Researcher: The target is an antibiotic biosynthesis monooxygenase family protein from Alphaproteobacteria: MQHALVDNLVMLAELTVKPDKIEEFLAYTVENLNLSRSYPGNIKFDILINETQPDKVIFYEVWESPKAQQEYMAWRIRAGDLTKLLSLLSGEPKFTPLRSIAT

The starting nanobody is: EVQLLESGGGLVQPGGSLRLSCAASGFTVGEYALSWVRQAPGKGPEWVSGIAVYKDTKYYADSVQGRFTISRDNSKNTLYLQMNSLRAEDTAVYYCARLDFPYESEDDLSSTFFSRGQGTLVTVSS

Folding the sequences together gives this model.
Amino acid sequence: MQHALVDNLVMLAELTVKPDKIEEFLAYTVENLNLSRSYPGNIKFDILINETQPDKVIFYEVWESPKAQQEYMAWRIRAGDLTKLLSLLSGEPKFTPLRSIAT
Amino acid sequence: EVQLLESGGGLVQPGGSLRLSCAASGFTVGEYALSWVRQAPGKGPEWVSGIAVYKDTKYYADSVQGRFTISRDNSKNTLYLQMNSLRAEDTAVYYCARLDFPYESEDDLSSTFFSRGQGTLVTVSS
């Protein structure tokens, strides 16, 4: 029984939020979470906060393929959602693609 | 061959105005989300303003809201930043940036998030 070997993309997005924008950022991203989770190919989309650095936020994303994640990002960029998000950040987000070795 | 060329920077007194231009080549300005980012000496980059593809929705950092206006002219393939009521804290190198995500190939997932030019210096000083 080999069902645990699906090659999903894990994407880690690290975001540093302007200190005075943390509540607005979280409200905006939580409000939009259903759009992310309903996009074709999304398996998981979690919003995580660093417990000791509340301006450090992580999106933990799991996608059926890199192409699904890329199409999702293109869609959010064209809609203006990423541009809105950038207005709340102190710097550029960092995207790190990962492969699960064990789950 | 994406190229962005910023111009229009210079020395200006507090309360003055400047208009920055960003001439784009290798892509159509109207098809991408574009931003202005600035970097003051000794500081990290600061996102200033952005214009979305959908409906040309415009966004501004609080520090420039009401003073700066982003726009684009698709016939000239150019992005603009009109800066009014300039203050000393607006002194920075200003960059035009195109939001990129590596969509052309799966093996480019680690590529840069922004394409941007060399920048244009704005100095606000009495």
């Amino acid at each position: 029984m080999q069902h645990a070997l699906v090659d999903n993309l894990v994407m880690l997005a690290e975001l540093t939020v302007k200190p005075d924008k943390i509540e607005e950022f979280l409200a905006y991203t939580v409000e939009n979470l259903n759009l992310s989770r309903s996009y074709p190919g999304n398996i998981k989309f979690d919003i995580l906060i660093n417990e000791t650095q509340p301006d450090k936020v992580i999106f933990y994303e799991v996608w059926e393929s890199p192409k699904a994640q890329q199409e999702y990002m293109a869609w959010r960029i064209r809609a203006g959602d990423l541009t809105k998000l950038l207005s709340l950040l102190s710097g550029e987000p960092k995207f790190t693609p990962l492969r699960s070795i064990a789950t | 061959e994406v190229q962005l060329l910023e111009s229009g920077g210079g020395l200006v007194q507090p309360g003055g105005s400047l208009r920055l231009s960003c001439a784009a080549s290798g892509f159509t300005v109207g098809e991408y989300a574009l931003s202005w980012v600035r970097q003051a000496p000794g500081k990290g980059p600061e996102w200033v303003s952005g214009i979305a593809v959908y409906k040309d929705t415009k966004y501004y950092a609080d520090s420039v809201q009401g003073r700066f206006t982003i726009s684009r002219d698709n016939s000239k393939n150019t992005l603009y930043l009109q800066m009014n009521s300039l203050r000393a804290e607006d002194t920075a190198v200003y960059y035009c940036a195109r939001l990129d995500f590596p969509y052309e190939s799966e093996d480019d997932l680690s590529s840069t998030f922004f394409s941007r030019g060399q920048g244009t210096l704005v100095t606000v000083s009495s």

Modeller: None of these binders has been made or assayed, so all structures and binding effects are predictions.

Researcher: Numbering each chain sequentially, what does the binder mutation Ala52Ser do? This CDR2 alanine only grazes target Gly80.

Modeller: It is computed to be unfavorable, so the starting design remains the current lead. The variant has no reliably modelled pose, leaving no contacts to explain why.

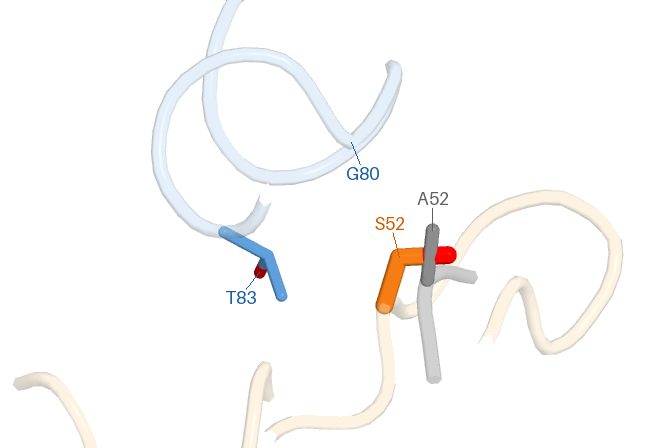
Binder Ala52Ser, with the old side chain gray, the new one orange, and target Gly80 and Thr83 blue. Here and below, any dashes link polar atoms that lie close in one sampled model; only those that persist from model to model count as bonds in the text.

Researcher: What about Tyr54Asp in CDR2? The tyrosine rests on target Ala79 and shares a backbone-to-backbone hydrogen bond with target Arg78.

Modeller: This is computed to be strongly favorable and becomes the current lead. Aspartate keeps the hydrogen bond, packs against target Arg78 and forms a salt bridge with it. Binder Phe101 also gains target Gln70, while binder Leu109 loses target Pro97. A smaller polar residue probably suits this spot better than a bulky ring.

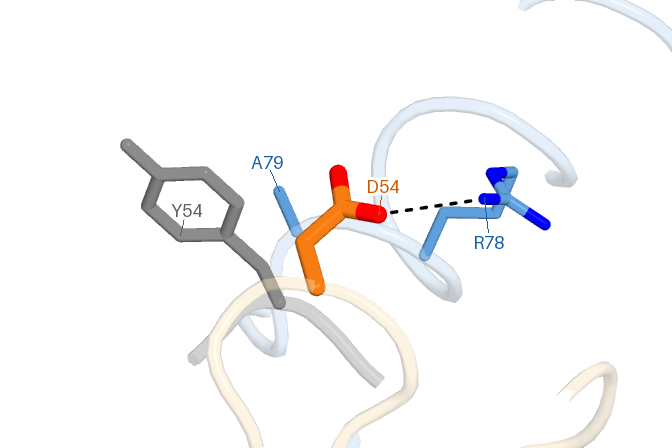
Tyr54Asp beside target Arg78 and Ala79.

Researcher: And Ala52Gly? The alanine now brushes target Arg78, Ala79 and Gly80.

Modeller: It is computed to be strongly unfavorable, so alanine stays. No dependable pose emerges, but removing the methyl group may make CDR2 too flexible.

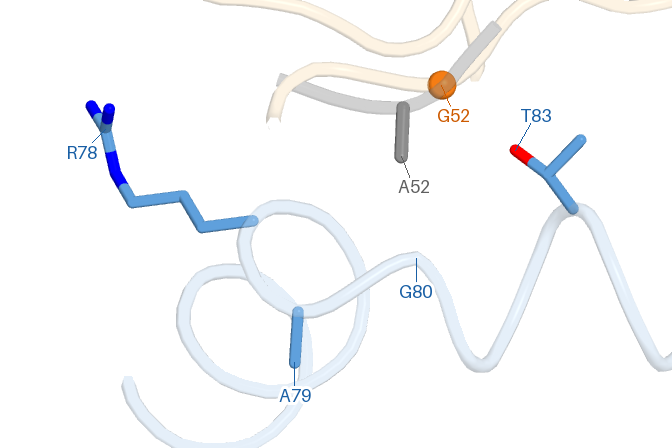
Ala52Gly with target Arg78, Ala79, Gly80 and Thr83.

Researcher: How does Asp54Arg fare, replacing the salt-bridge partner of target Arg78?

Modeller: The charge reversal is computed to be strongly unfavorable and is dropped. The pose is uncertain, though a long positive side chain would plausibly repel target Arg78.

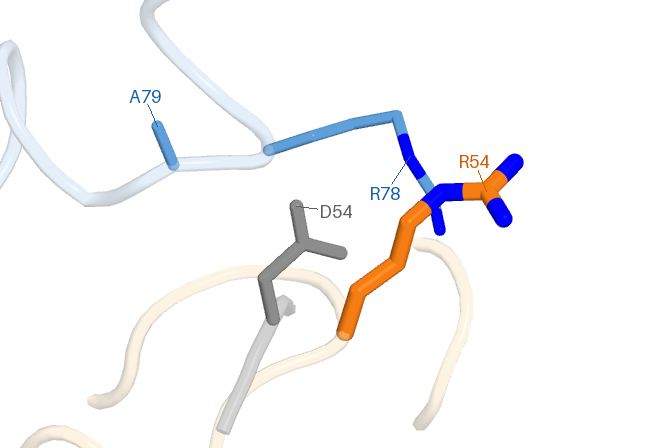
Asp54Arg laid onto the earlier design's pose, near target Arg78 and Ala79.

Researcher: In CDR3, Pro102 lies against target Phe95. What does Pro102Arg do?

Modeller: It is computed to be favorable and joins the current lead. Arginine merely skims target Gln70, but neighboring binder Tyr103 gains a hydrogen bond to target Gln69 and a backbone hydrogen bond to target Gln70, which binder Phe101 no longer touches. Binder Asp54 also reaches target Ala79. Removing proline's rigid ring may let the loop settle better.

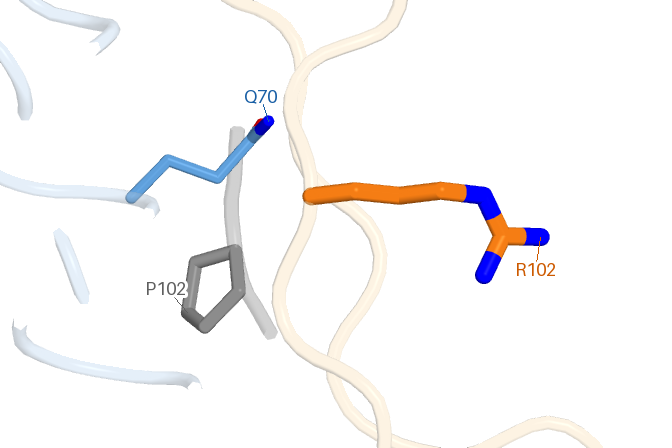
Pro102Arg near target Gln70, with the old binder laid onto the new pose.

Researcher: What about Asp54Gln? Aspartate touches target Arg78 and Ala79, with its salt bridge and backbone hydrogen bond to the arginine.

Modeller: The mutation is computed to be neutral, so aspartate stays. Glutamine loses both bonds and only brushes those residues. This suggests the earlier gain owes more to replacing tyrosine than to the salt bridge.

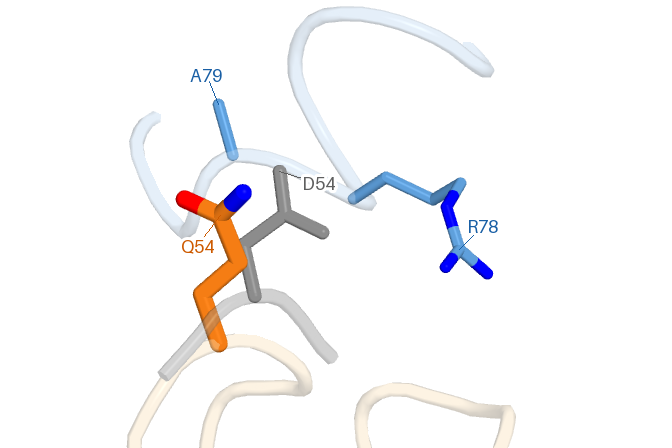
Asp54Gln beside target Arg78 and Ala79.

Researcher: This round combines Gly50His + Arg102Leu. The CDR2 glycine grazes target Thr83, and the arginine grazes target Gln70.

Modeller: The pair is computed to be strongly unfavorable, and neither is kept. Histidine meets target Leu86, while leucine still hardly reaches target Gln70. These contacts do not explain the loss, and neither mutation can be blamed alone.

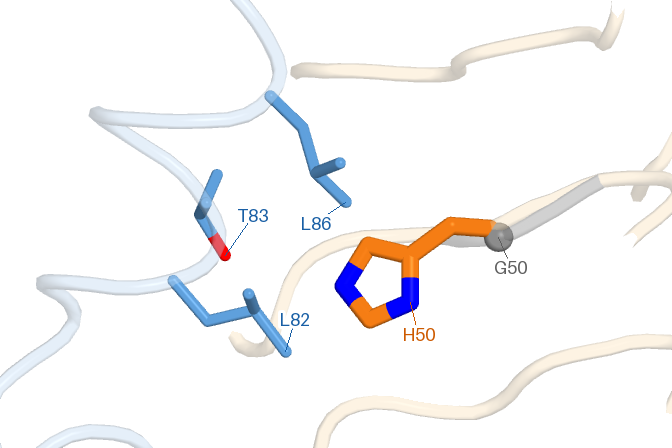
Gly50His near target Leu82, Thr83 and Leu86, with the old binder laid onto the new pose.

Researcher: And Tyr103Arg in CDR3? The tyrosine sits against target Met11, Pro66 and Gln70, hydrogen bonding to target Gln69 and, through its backbone, Gln70.

Modeller: That is computed to be unfavorable, so tyrosine remains. Arginine still touches target Pro66 and Gln70 but loses Met11 and the hydrogen bonds, and binder Leu109 leaves target Pro66. A flexible charged chain probably cannot replace a ring that combines packing with a well-placed hydroxyl.

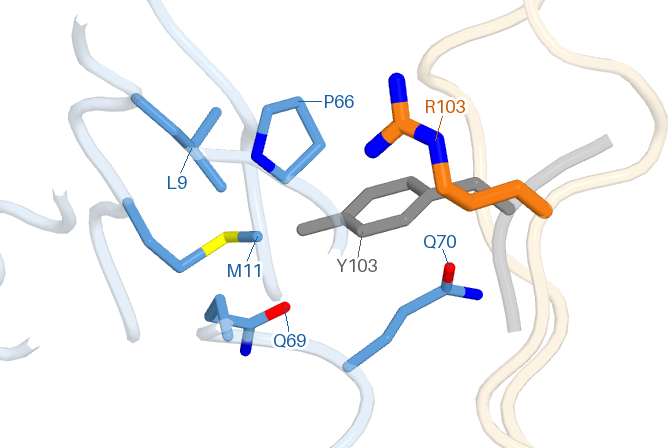
Tyr103Arg among target Leu9, Met11, Pro66, Gln69 and Gln70.

Researcher: What does Gly50Gln do, given glycine's faint contact with target Thr83?

Modeller: It is computed to make little difference and is not carried forward. Glutamine touches target Thr83 and Leu86 and hydrogen bonds to the threonine's backbone. In the binder's framework, Pro45 gains contacts and Glu46 pairs with target Lys18, while Trp47 loses target Ser87. There seems to be room here, but the added contacts bring no net benefit.

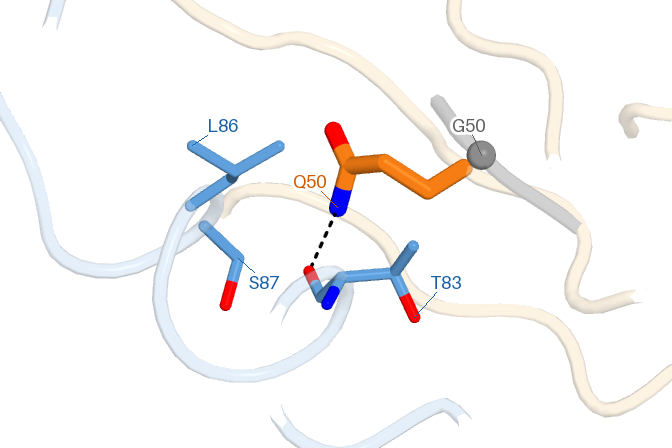
Gly50Gln with target Thr83, Leu86 and Ser87.

Researcher: How about Leu109Ile + Phe113Val in CDR3? The leucine touches target Pro66 and Pro97, and the phenylalanine covers target Leu82, Leu86, Pro93 and Phe95.

Modeller: Together they are computed to be unfavorable, leaving the current lead unchanged. Isoleucine retains only target Pro97, valine touches target Glu92 and Phe95, and binder Tyr103 loses its backbone hydrogen bond. Valine may be too short to reach the target's leucines, though either mutation could be responsible.

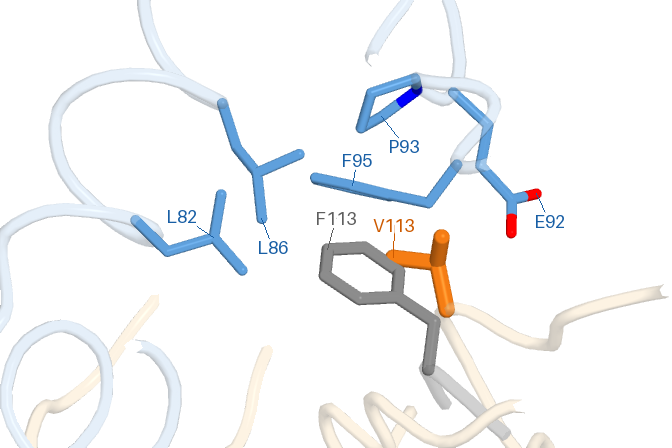
Phe113Val among target Leu82, Leu86, Glu92, Pro93 and Phe95.

Researcher: And Phe101Ile? This CDR3 ring lies against target Met73 and Phe95.

Modeller: It is computed to be strongly unfavorable, so phenylalanine stays. Isoleucine keeps only target Met73. Despite some new contacts elsewhere, binder Tyr103 loses target Met11, and binder Phe113 loses target Leu82 and Leu86. The ring likely helps seat the whole loop.

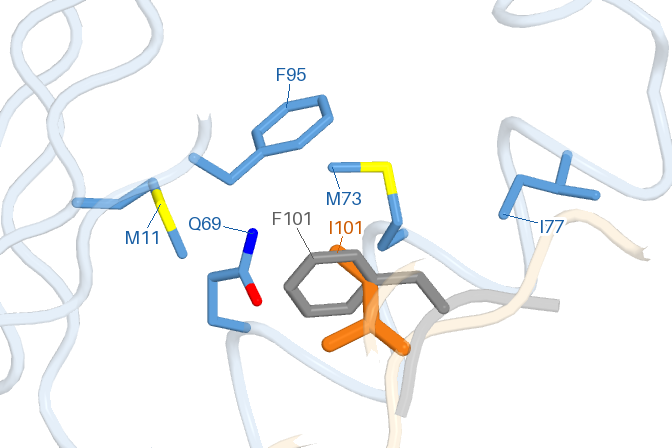
Phe101Ile among target Met11, Gln69, Met73, Ile77 and Phe95.

Researcher: What happens with Tyr59Asp + Phe113Lys? The CDR2 tyrosine rests on target Thr83 and Lys84, and the phenylalanine on target Leu82, Leu86, Pro93 and Phe95.

Modeller: This round is computed to be strongly unfavorable, and both mutations are dropped. No trustworthy pose results. Burying lysine in a hydrophobic patch is a plausible cost, but its effect cannot be separated from the aspartate's.

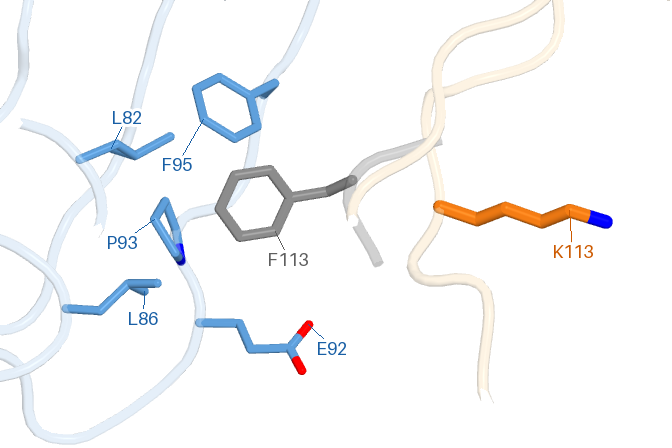
Phe113Lys laid onto the earlier design's pose, near target Leu82, Leu86, Glu92, Pro93 and Phe95.

Researcher: And Arg102Thr + Phe113Leu? The arginine skims target Gln70, and the phenylalanine covers that same hydrophobic patch.

Modeller: The combination is computed to be favorable and becomes the current lead. Threonine also just skims target Gln70, while leucine touches target Leu82 and Pro93. Binder Leu99 picks up target Leu86, and the backbone hydrogen bond to target Gln70 passes from binder Tyr103 to binder Phe101. The loop may fit better overall, but neither mutation earns the credit alone.

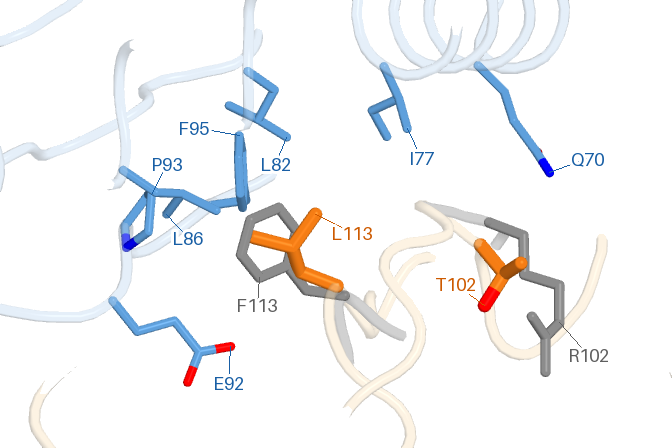
Arg102Thr + Phe113Leu with target residues including Gln70, Leu82, Leu86 and Pro93.

Researcher: What about Phe101Trp? Besides that backbone bond, the phenylalanine now contacts target Gln69, Met73 and Phe95.

Modeller: Tryptophan is computed to be unfavorable and is not kept. It preserves that packing, touches target Gln70 and hydrogen bonds to target Gln69. However, the backbone bond disappears, and binder Leu113 loses target Pro93. The larger ring may nudge the loop out of place.

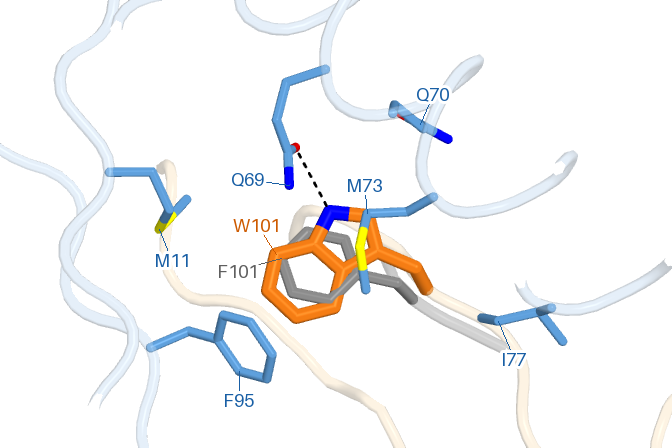
Phe101Trp among target residues including Gln69, Gln70, Met73 and Phe95.

Researcher: How does Ala52Val fare? The alanine lightly touches target Arg78 and Gly80.

Modeller: It is computed to be neutral, so alanine remains. Valine packs against target Gly80 and Thr83, but binder Asp54 loses its packing and backbone hydrogen bond. The gains and losses may cancel.

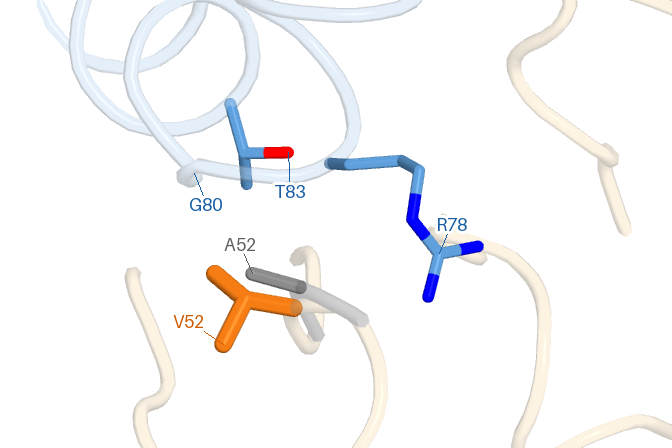
Ala52Val near target Arg78, Gly80 and Thr83.

Researcher: And Phe114Met in CDR3, where the ring meets target Leu86 and Glu92?

Modeller: The computed effect is negligible, and phenylalanine stays. Methionine keeps only target Leu86, while binder Leu99 loses target Ile77 and Leu82. A hydrophobic contact may suffice here without a ring.

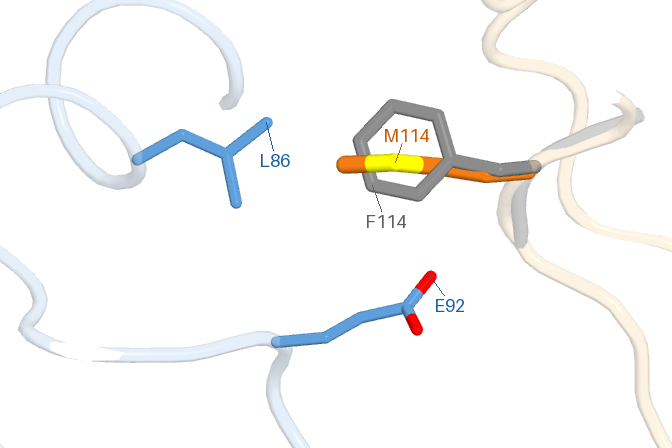
Phe114Met beside target Leu86 and Glu92.

Researcher: What does Tyr59Lys do, where tyrosine lies along target Thr83 and Lys84?

Modeller: It is computed to be neutral, and the current lead stands. Lysine keeps both contacts despite the like charge of target Lys84. Its hydrocarbon stem may supply similar packing while water softens the repulsion.

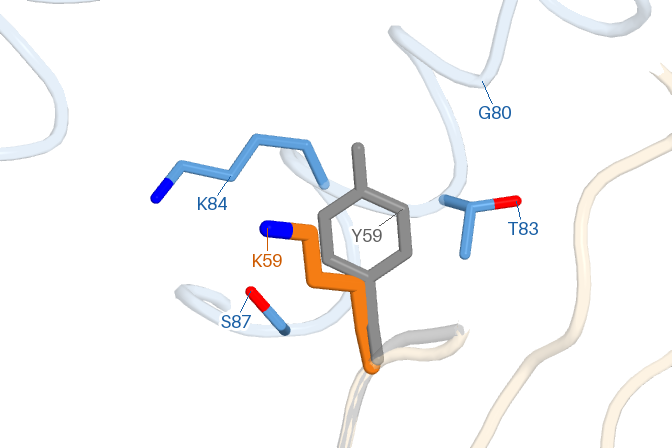
Tyr59Lys with target Gly80, Thr83, Lys84 and Ser87.

Researcher: Which design ranks best overall?

Modeller: The one carrying Tyr54Asp + Pro102Thr + Phe113Leu, which is computed to be strongly favorable relative to the start and has a confidently predicted interface. Its sequence is: EVQLLESGGGLVQPGGSLRLSCAASGFTVGEYALSWVRQAPGKGPEWVSGIAVDKDTKYYADSVQGRFTISRDNSKNTLYLQMNSLRAEDTAVYYCARLDFTYESEDDLSSTLFSRGQGTLVTVSS

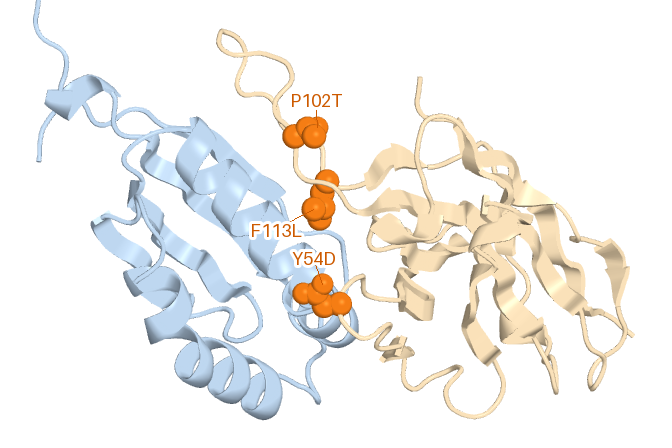
The final complex, with the target pale blue, the binder pale orange and side chains that differ from the start as orange spheres.

Researcher: What does this target want from a binder?

Modeller: The predictions favor closely fitted hydrophobic side chains in CDR3. Binder Phe101 suits target Met73 and Phe95 better than isoleucine or tryptophan does, and binder Tyr103 combines packing with a hydrogen bond to target Gln69. Binder Leu99, Leu113 and Phe114 cover the patch around target Leu82 and Leu86, with methionine tolerated at 114, while binder Leu109 meets target Pro66 and Pro97. At binder position 102, the predictions prefer arginine to proline, and prefer threonine paired with Leu113 further still.

In CDR2, they favor aspartate or glutamine at 54, facing target Arg78, and a small nonpolar alanine or valine at 52. Binder position 50 accepts glycine or glutamine, and 59 accepts tyrosine or lysine.

They argue against giving the binder tyrosine or arginine at 54, glycine or serine at 52, or arginine at 103. Valine and lysine at 113 also look risky, although each appears only alongside another mutation.